Client: Which surface of the target does this nanobody cover? The target is the chemotaxis protein CheW from Xanthomonas perforans, possibly just one domain.

Target: LDVMPGDADVAAQYLTFQLDGETFATSILGIREIIQYRAPTPVPSMPDCVRGVINLRGAVVPVVDLQSRLGRADSTIGKRSCIVIVASEQAQGTQVIGVLVDAVNAVIEQAEQDIEAA

Starting nanobody: QVQLVESGGGLVQAGGTLKLSCAASGSIFSNNYMAWYRQAPGKQRELVASIWSSGFPVYADSVKGRFTISKDNAENTLYLRMNSLKPEDTAVYYCKAYVYDGGTRTNYWGQGTQVTVSS

Structure prediction before any mutation:
Amino acid sequence: LDVMPGDADVAAQYLTFQLDGETFATSILGIREIIQYRAPTPVPSMPDCVRGVINLRGAVVPVVDLQSRLGRADSTIGKRSCIVIVASEQAQGTQVIGVLVDAVNAVIEQAEQDIEAA
Amino acid sequence: QVQLVESGGGLVQAGGTLKLSCAASGSIFSNNYMAWYRQAPGKQRELVASIWSSGFPVYADSVKGRFTISKDNAENTLYLRMNSLKPEDTAVYYCKAYVYDGGTRTNYWGQGTQVTVSS
């Protein structure tokens, strides 16, 4: 009913994840879900870094191999492989994509800065 | 309409354990993300732990190894077991559910439960 305090009321936090043994971080604000890896269905004429599509509750979601997107080797699927579902605002509305990563680790805060100071 | 009710908070000495519960009432059409947040006086609300559609838990670095998030899908209840509590864990703890129903995304928040850890 009342609009809850939005993401602006949340401390700046980042999801940490791994690609080939290296740790990366992305803001949690754009993350919609994290799901266990399941093999995407290949789709012709997609960019090389796109592994295919998955069905997420009725929506067709492209899955990007982030390691390949960064110009690195294709990801090797392991027990900890995950798809991080992220939203991107586009001119025509919100676009949802899946990002394949080797593992998801933790959420961290960026350097302390109290933004509630009056 | 989804309602979230937290319980299990209270006063505990440092090193102690608490288990928080969050009961969801009402209809949840797509409940693939639930989380615990906390807010200490003068601070912004921060994520403590989340449990994602795969059952995959993700923790704030400051609580990893000490806190455990879990949920009971049959009872629509989210839990947070907090071990080795520290004074800096003192905060109001909020339950959050992210519900997606095919085109609309809604965040539901509980009203919070106070956890106070004395030294």
């Amino acid at each position: 009913l009342d609009v809850m305090p939005g993401d602006a009321d949340v401390a700046a936090q980042y999801l940490t994840f791994q690609l080939d043994g290296e740790t990366f971080a992305t803001s949690i604000l754009g993350i919609r879900e994290i799901i266990q890896y399941r093999a995407p269905t290949p789709v012709p004429s997609m960019p090389d870094c796109v592994r295919g599509v998955i069905n997420l509750r009725g929506a067709v979601v492209p899955v990007v191999d982030l390691q390949s997107r960064l110009g690195r080797a294709d990801s090797t699927i392991g027990k900890r492989s995950c798809i991080v579902i992220v939203a991107s605002e586009q001119a025509q509305g919100t676009q949802v994509i899946g990002v394949l990563v080797d593992a998801v680790n933790a959420v961290i805060e960026q350097a302390e800065q109290d933004i509630e100071a009056a | 309409q989804v309602q979230l009710v937290e319980s299990g908070g209270g006063l505990v000495q440092a090193g102690g354990t608490l288990k928080l519960s969050c009961a969801a009432s009402g209809s949840i059409f797509s409940n693939n993300y639930m989380a615990w947040y906390r807010q200490a006086p003068g601070k912004q609300r921060e994520l403590v732990a989340s449990i994602w559609s795969s059952g995959f838990p993700v923790y704030a670095d400051s609580v990893k190894g000490r806190f455990t998030i879990s949920k009971d899908n049959a009872e629509n209840t989210l839990y947070l077991r907090m071990n080795s509590l520290k004074p800096e864990d003192t905060a109001v703890y909020y339950c959050k559910a992210y519900v997606y129903d095919g085109g609309t995304r809604t965040n539901y928040w509980g009203q919070g439960t106070q956890v106070t850890v004395s030294s």

Consultant: It covers a largely hydrophobic patch of strands, including target Ile34, Val104 and Val107, plus the loop around Val10, using mainly CDR2 and framework residues. Numbering is sequential along each chain and follows no antibody scheme. All the structures and binding outcomes here are computed, and none is measured.

Client: Binder Arg105 in CDR3 lies against target Arg32, a like charge. Is Arg105→Pro favourable?

Consultant: No, it is predicted to be unfavourable, and no reliable pose emerges. Proline may constrain the loop at a cost that outweighs any relief from repulsion.

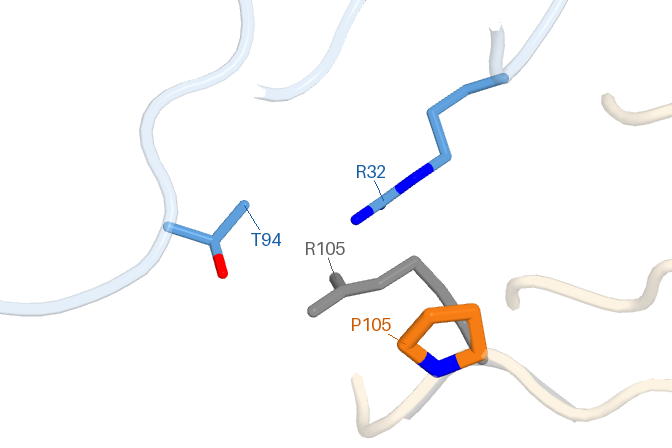
Arg105→Pro on the earlier pose near target Arg32 and Thr94, with the old side chain gray, the new one orange and target residues blue. These views use one predicted model apiece and draw its polar contacts as dashes; the text follows the consensus of the predictions, so the two can differ.

Client: Binder Ser30 in CDR1 has no stable target contact. Is Ser30→Glu a downgrade?

Consultant: No, essentially a lateral move in the predictions. Glutamate finds no lasting partner either, and the starting design remains the current lead.

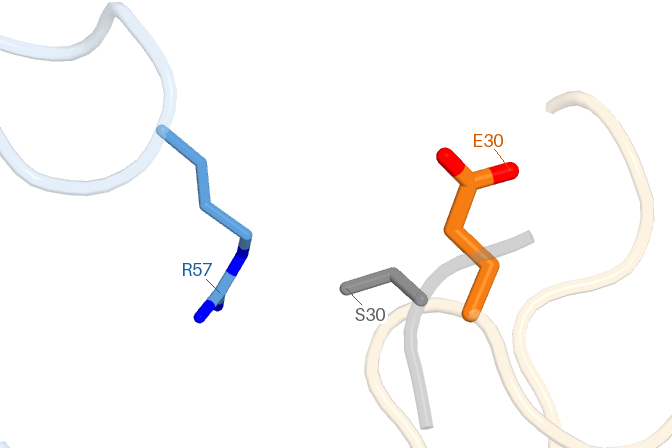
Ser30→Glu near target Arg57.

Client: Binder Phe56 in CDR2 rests on target Cys82 and Val104. Would Phe56→Leu disrupt binding?

Consultant: Yes, predicted binding is severely disrupted, with no dependable pose. Leucine is hydrophobic too, but probably cannot cover this patch as a broad, flat ring does.

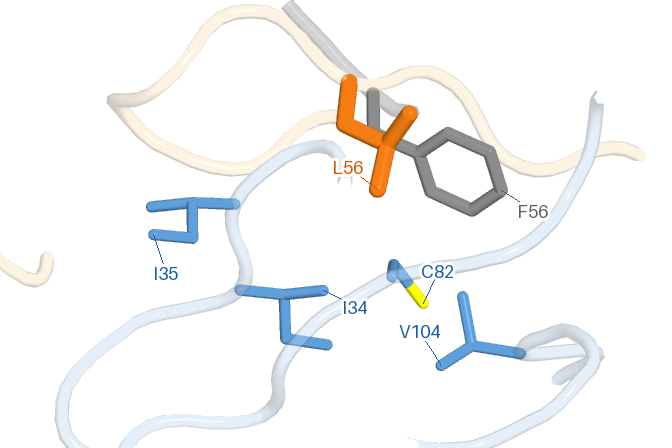
Phe56→Leu with target Ile34, Ile35, Cys82 and Val104.

Client: Binder Ser53 in CDR2 grazes target Glu33. Is binding preserved with Ser53→Phe?

Consultant: No, predicted binding is reduced. The ring only brushes Glu33, and the pose shifts. Binder Phe56 gains target Ile35 and Gln36, and binder Tyr37 hydrogen-bonds to Glu109, but framework contacts with target Val10 and Ala11 disappear. That looks like a poor trade.

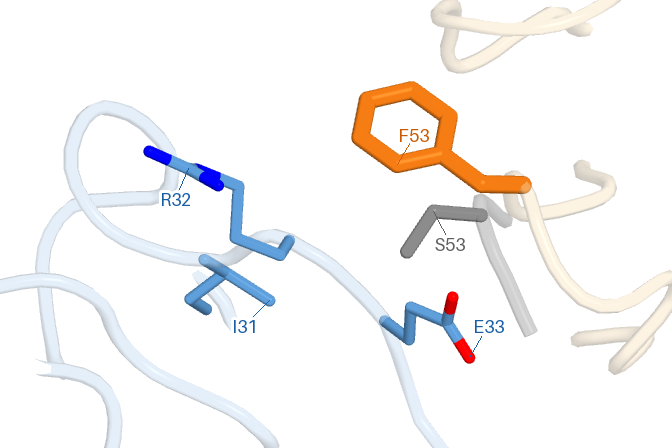
Ser53→Phe near target Ile31, Arg32 and Glu33, with the old binder on the new pose.

Client: Is Ser53→Asn, at that same light contact, favourable?

Consultant: No, it is modelled as unfavourable. Asparagine just skims target Glu33 and Arg57, while binder Tyr37 loses target Val10. It seems to add nothing that offsets the loss.

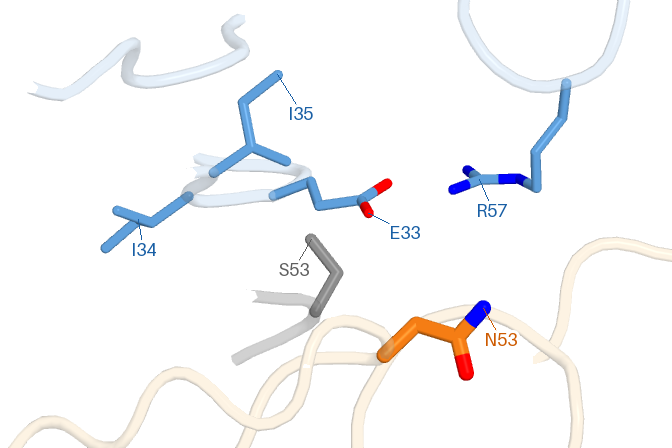
Ser53→Asn with target Glu33, Ile34, Ile35 and Arg57.

Client: Take Ser53→Arg with Pro57→Ile, where the binder's CDR2 proline has no consistent contact. Is that a downgrade?

Consultant: No, it is a predicted upgrade and becomes the current lead. Arg53 lies against target Glu33 and Arg57, and binder Phe56 gains Gln36, while Ile57 remains out of steady contact. Arginine's reach and charge may suit Glu33 despite the like charge on Arg57, or replacing proline may relax the loop. Neither mutation can be credited alone.

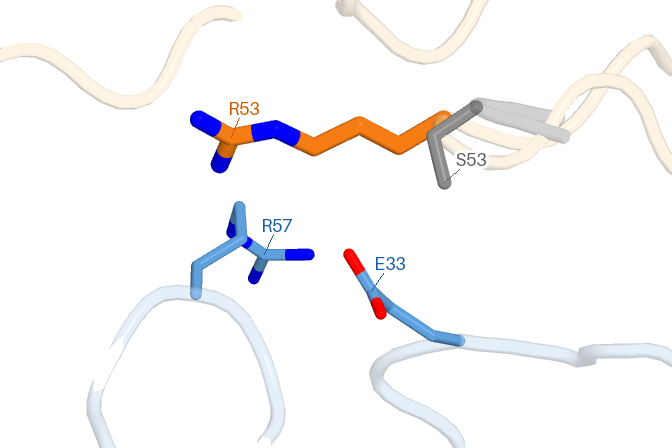
Ser53→Arg with target Glu33 and Arg57, the old binder laid onto the new pose.

Client: Binder Phe56 now touches target Ile34, Gln36, Cys82 and Val104, and Asn107 in CDR3 touches target Pro5. Would Phe56→Gly with Asn107→Ser disrupt binding?

Consultant: Yes, severely, by prediction, and the complex has no convincing pose. Losing the ring is the likely cause, given the leucine result, though Ser107 may contribute.

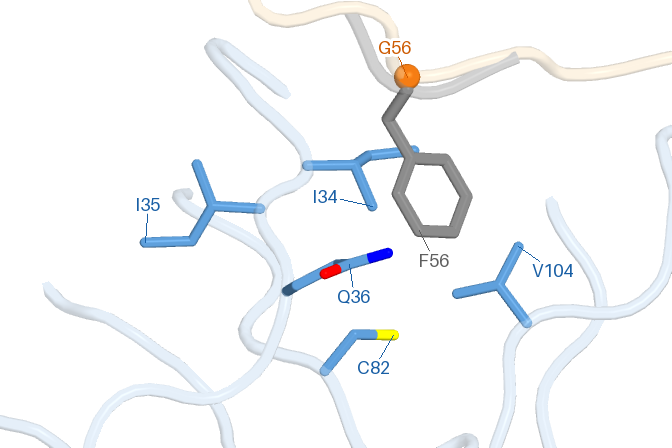
Phe56→Gly on the earlier pose, with target Ile34, Gln36, Cys82 and Val104.

Client: Binder Val58 in CDR2 sits on target Leu15 and Ala106. Is binding preserved with Val58→His plus Asn107→Trp, beside target Pro5?

Consultant: No, expected binding drops sharply, and the placement becomes uncertain. Polar histidine may fit that hydrophobic spot badly, or tryptophan may crowd the target's N-terminal segment. This variant cannot separate the two.

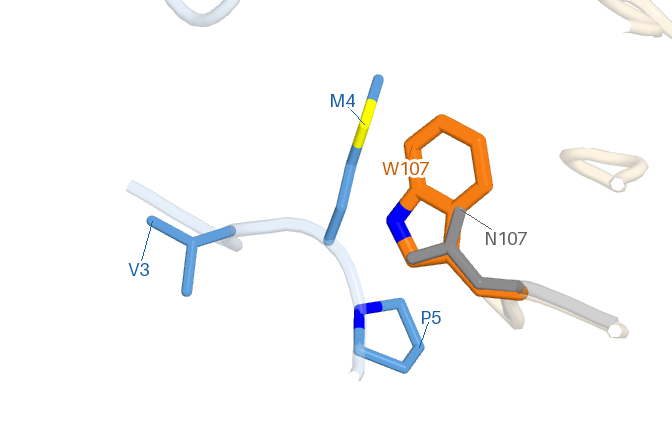
Asn107→Trp on the earlier pose, near target Val3, Met4 and Pro5.

Client: Binder Tyr98 in CDR3 hydrogen-bonds to target Arg32 in the starting design, but has no stable contact in the current lead. Is Tyr98→Ala favourable?

Consultant: Yes, it is predicted to be favourable, and it is carried forward. Alanine makes no steady contact either, but binder Arg105 is no longer close to target Arg32. Removing the ring may let CDR3 settle with less repulsion.

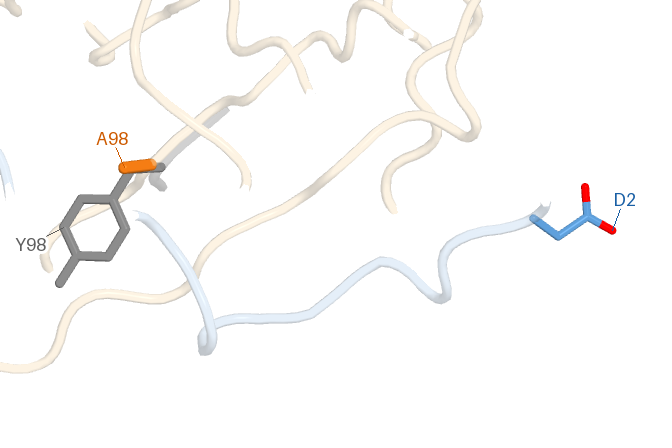
Tyr98→Ala near target Asp2.

Client: Binder Ser54 in CDR2 hydrogen-bonds to the backbone of target Ile34 and touches Ile35. Is Ser54→Thr a downgrade?

Consultant: Yes, a large predicted downgrade. Both contacts survive, and binder Arg53 gains packing on target Glu33, so the contacts do not explain it. The extra methyl might strain a tight turn.

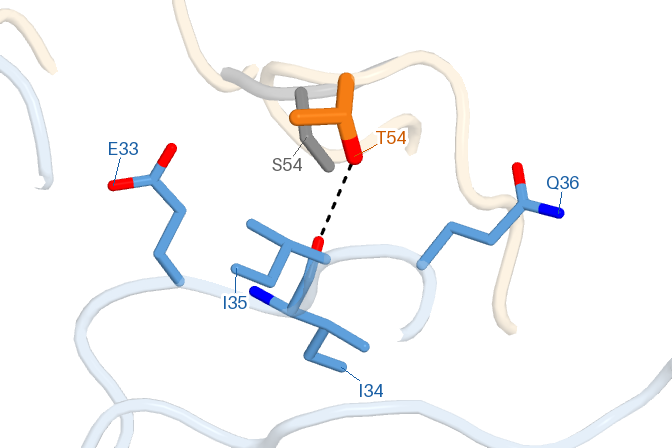
Ser54→Thr with target Glu33, Ile34, Ile35 and Gln36.

Client: In the binder's CDR3, Tyr100 brushes target Ile31 and Arg32, while Gly103 has no lasting contact. Would Tyr100→His with Gly103→Leu disrupt binding?

Consultant: Yes, modelled binding is weaker. His100 only grazes Arg32, but Leu103 makes a backbone hydrogen bond to it and touches target Val96, and binder Gln44 gains Asp9. Those gains leave the decline unexplained, though losing glycine's flexibility is one possibility.

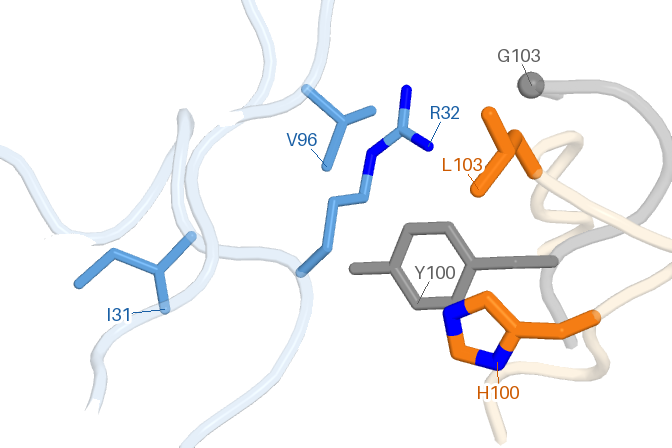
Tyr100→His and Gly103→Leu with target Ile31, Arg32 and Val96.

Client: Binder Tyr59 in CDR2 forms a backbone-to-backbone hydrogen bond with target Val107. Is binding preserved with Tyr59→Glu?

Consultant: No, predicted binding is greatly reduced, although that bond remains. The ring may support the binder's own strand, or a negative charge may be unwelcome here. The contacts do not settle it.

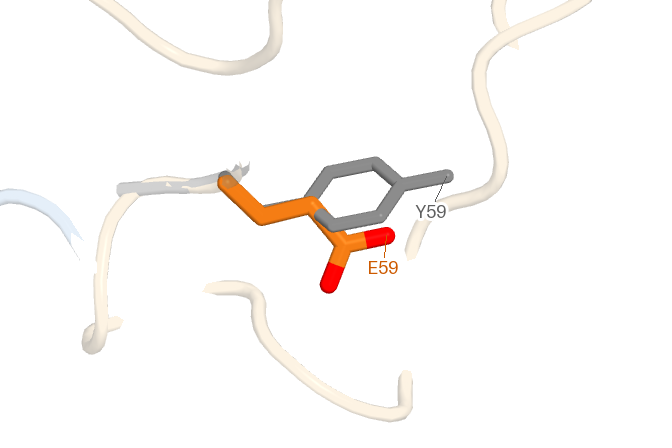
Tyr59→Glu, with no target residue close enough to be drawn.

Client: Binder Trp52 in CDR2 lies against target Ile28, Ile31, Arg32, Glu33 and Ile34. Is Trp52→Tyr favourable?

Consultant: Yes, the predictions favour it, and it becomes the current lead. Tyrosine keeps the contacts from Ile31 to Ile34, and binder Leu47 picks up Ile28, though Val58 loses Ala106. A smaller ring plausibly fits more comfortably while still presenting a flat face to the strand.

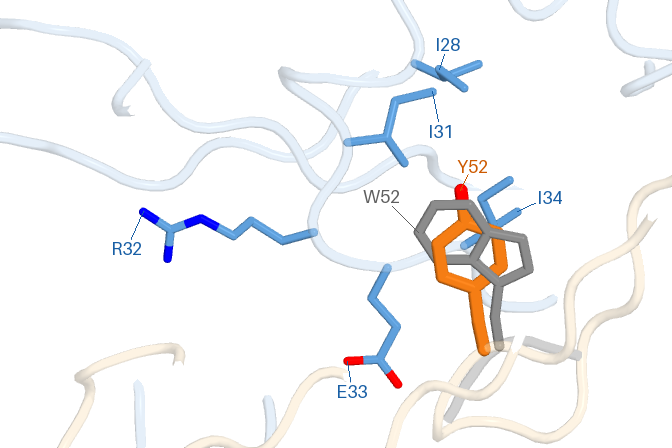
Trp52→Tyr with target Ile28, Ile31, Arg32, Glu33 and Ile34.

Client: Binder Phe56 covers target Ile34, Cys82 and Val104, and Tyr59 still pairs with Val107. Is Phe56→Ala with Tyr59→Thr a downgrade?

Consultant: Yes, a steep one in the predictions, with no trustworthy pose. Both positions lose a ring, and since other single substitutions at each fare badly, either could be responsible.

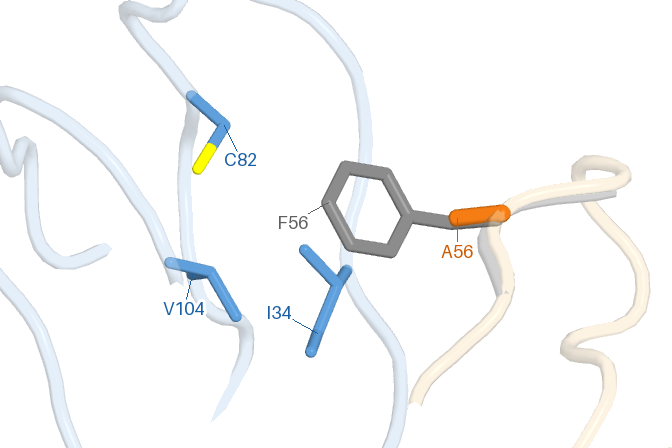
Phe56→Ala on the earlier pose, with target Ile34, Cys82 and Val104.

Client: Binder Tyr100 now rests against target Arg32. Would Tyr100→Phe disrupt binding?

Consultant: No, predicted binding looks undisturbed. Phenylalanine keeps that contact, suggesting the hydroxyl is dispensable. Binder Arg105 gains a hydrogen bond to the backbone of target Leu29, and Asp61 loses Ala106. The current lead keeps tyrosine.

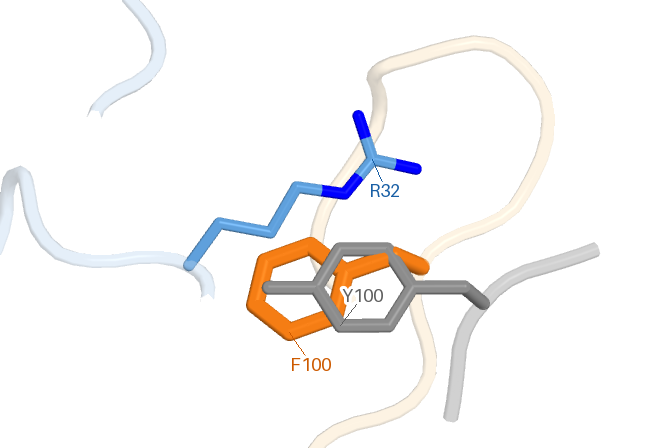
Tyr100→Phe with target Arg32, the old binder laid onto the new pose.

Client: Binder Arg105 now touches target Met4. Is binding preserved with Arg105→Trp?

Consultant: No, computed binding falls steeply. Tryptophan only skims target Leu29, the pose moves, and the salt bridge between binder Lys96 and target Asp7 is lost. Taken with the proline result, this suggests the position prefers a flexible, positive side chain.

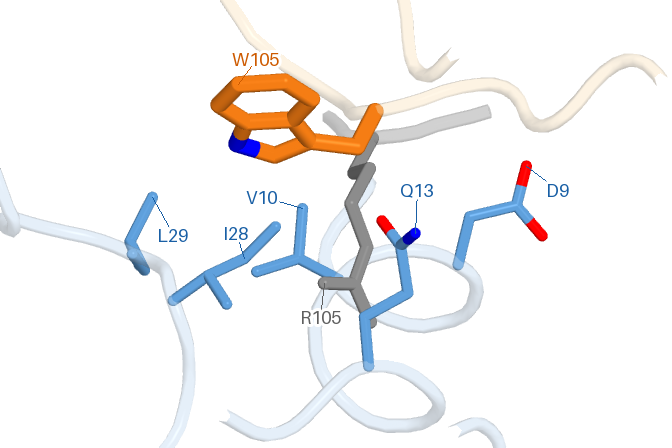
Arg105→Trp near target Asp9, Val10, Gln13, Ile28 and Leu29, with the old binder on the new pose.

Client: Is Phe56→Leu with Tyr59→Asp favourable? The binder's old residues still contact target Ile34, Cys82 and Val104, and the Val107 backbone, respectively.

Consultant: No, it is predicted to be strongly unfavourable. The binder shifts, putting Leu56 against target Ile28, Ile31, Glu33 and Ile34, while Asp59 has no stable contact. Binder Tyr37, Ser54 and Lys64 also lose contacts with target Val10, Glu33 and Asn105, respectively. The two rings together probably help keep CDR2 in register.

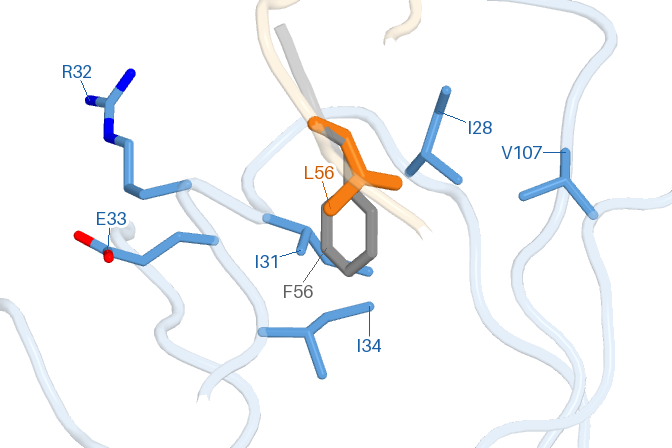
Phe56→Leu near target Ile28, Ile31, Glu33 and Ile34, with the old binder on the new pose.

Client: Binder Tyr52 spans target Ile31 through Ile34. Is Tyr52→Ile a downgrade?

Consultant: Yes, a large predicted downgrade, without a reliable pose. Tryptophan and tyrosine both sit here, so a flat aromatic face seems to matter more than hydrophobicity alone.

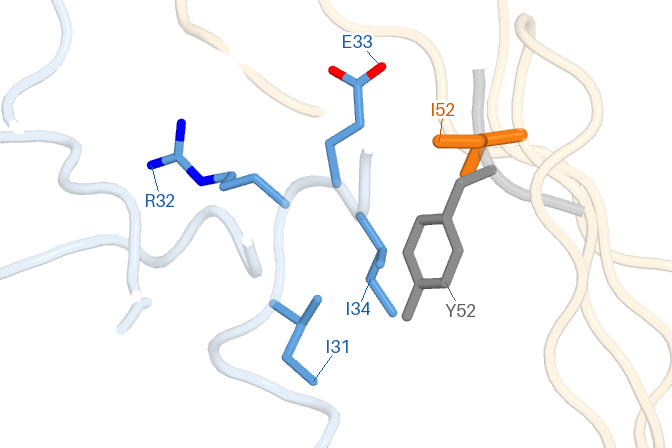
Tyr52→Ile on the earlier pose, with target Ile31, Arg32, Glu33 and Ile34.

Client: Which design comes out best overall?

Consultant: The one carrying Trp52→Tyr, Ser53→Arg, Pro57→Ile and Tyr98→Ala. It is predicted to bind far better than the starting design, with a confidently modelled interface.

Final nanobody: QVQLVESGGGLVQAGGTLKLSCAASGSIFSNNYMAWYRQAPGKQRELVASIYRSGFIVYADSVKGRFTISKDNAENTLYLRMNSLKPEDTAVYYCKAAVYDGGTRTNYWGQGTQVTVSS

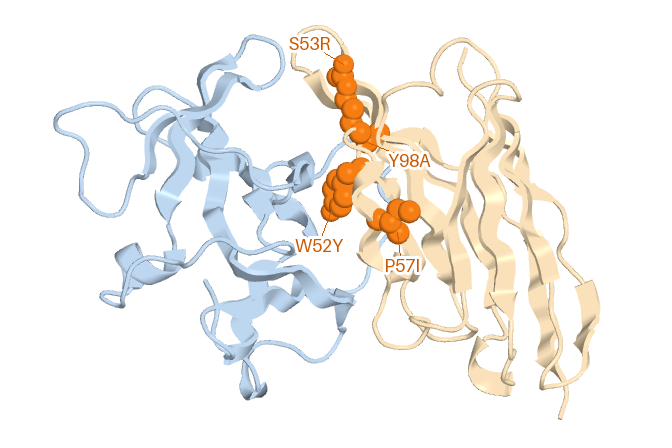
The final complex, with the target pale blue, the binder pale orange and side chains that differ from the start as orange spheres.

Client: What does this target want from a binder?

Consultant: The predictions favour an interface centred on CDR2. That means an aromatic at binder position 52, preferably tyrosine, along target Ile31 to Ile34, and phenylalanine at 56 over Ile34, Cys82 and Val104. They favour a small serine at 54 for the Ile34 backbone, and tyrosine at 59, whose backbone pairs with target Val107. Arg53 and Ile57 are supported only as a pair. Binder Val58 supplies hydrophobic contact with target Leu15, though it is never varied alone.

In CDR3, they favour alanine over tyrosine at 98, accept tyrosine or phenylalanine at 100, and keep arginine at 105. The final model also has binder Lys96 paired with target Asp7, and framework residues Tyr37, Gln44 and Arg45 holding the Val10 loop, although these positions are untested.

They disfavour non-aromatic residues at 52, 56 and 59, threonine at 54, phenylalanine or asparagine at 53, and proline or tryptophan at 105. Extra contacts alone do not guarantee better predicted binding, particularly when the binder shifts and gives up those it already has.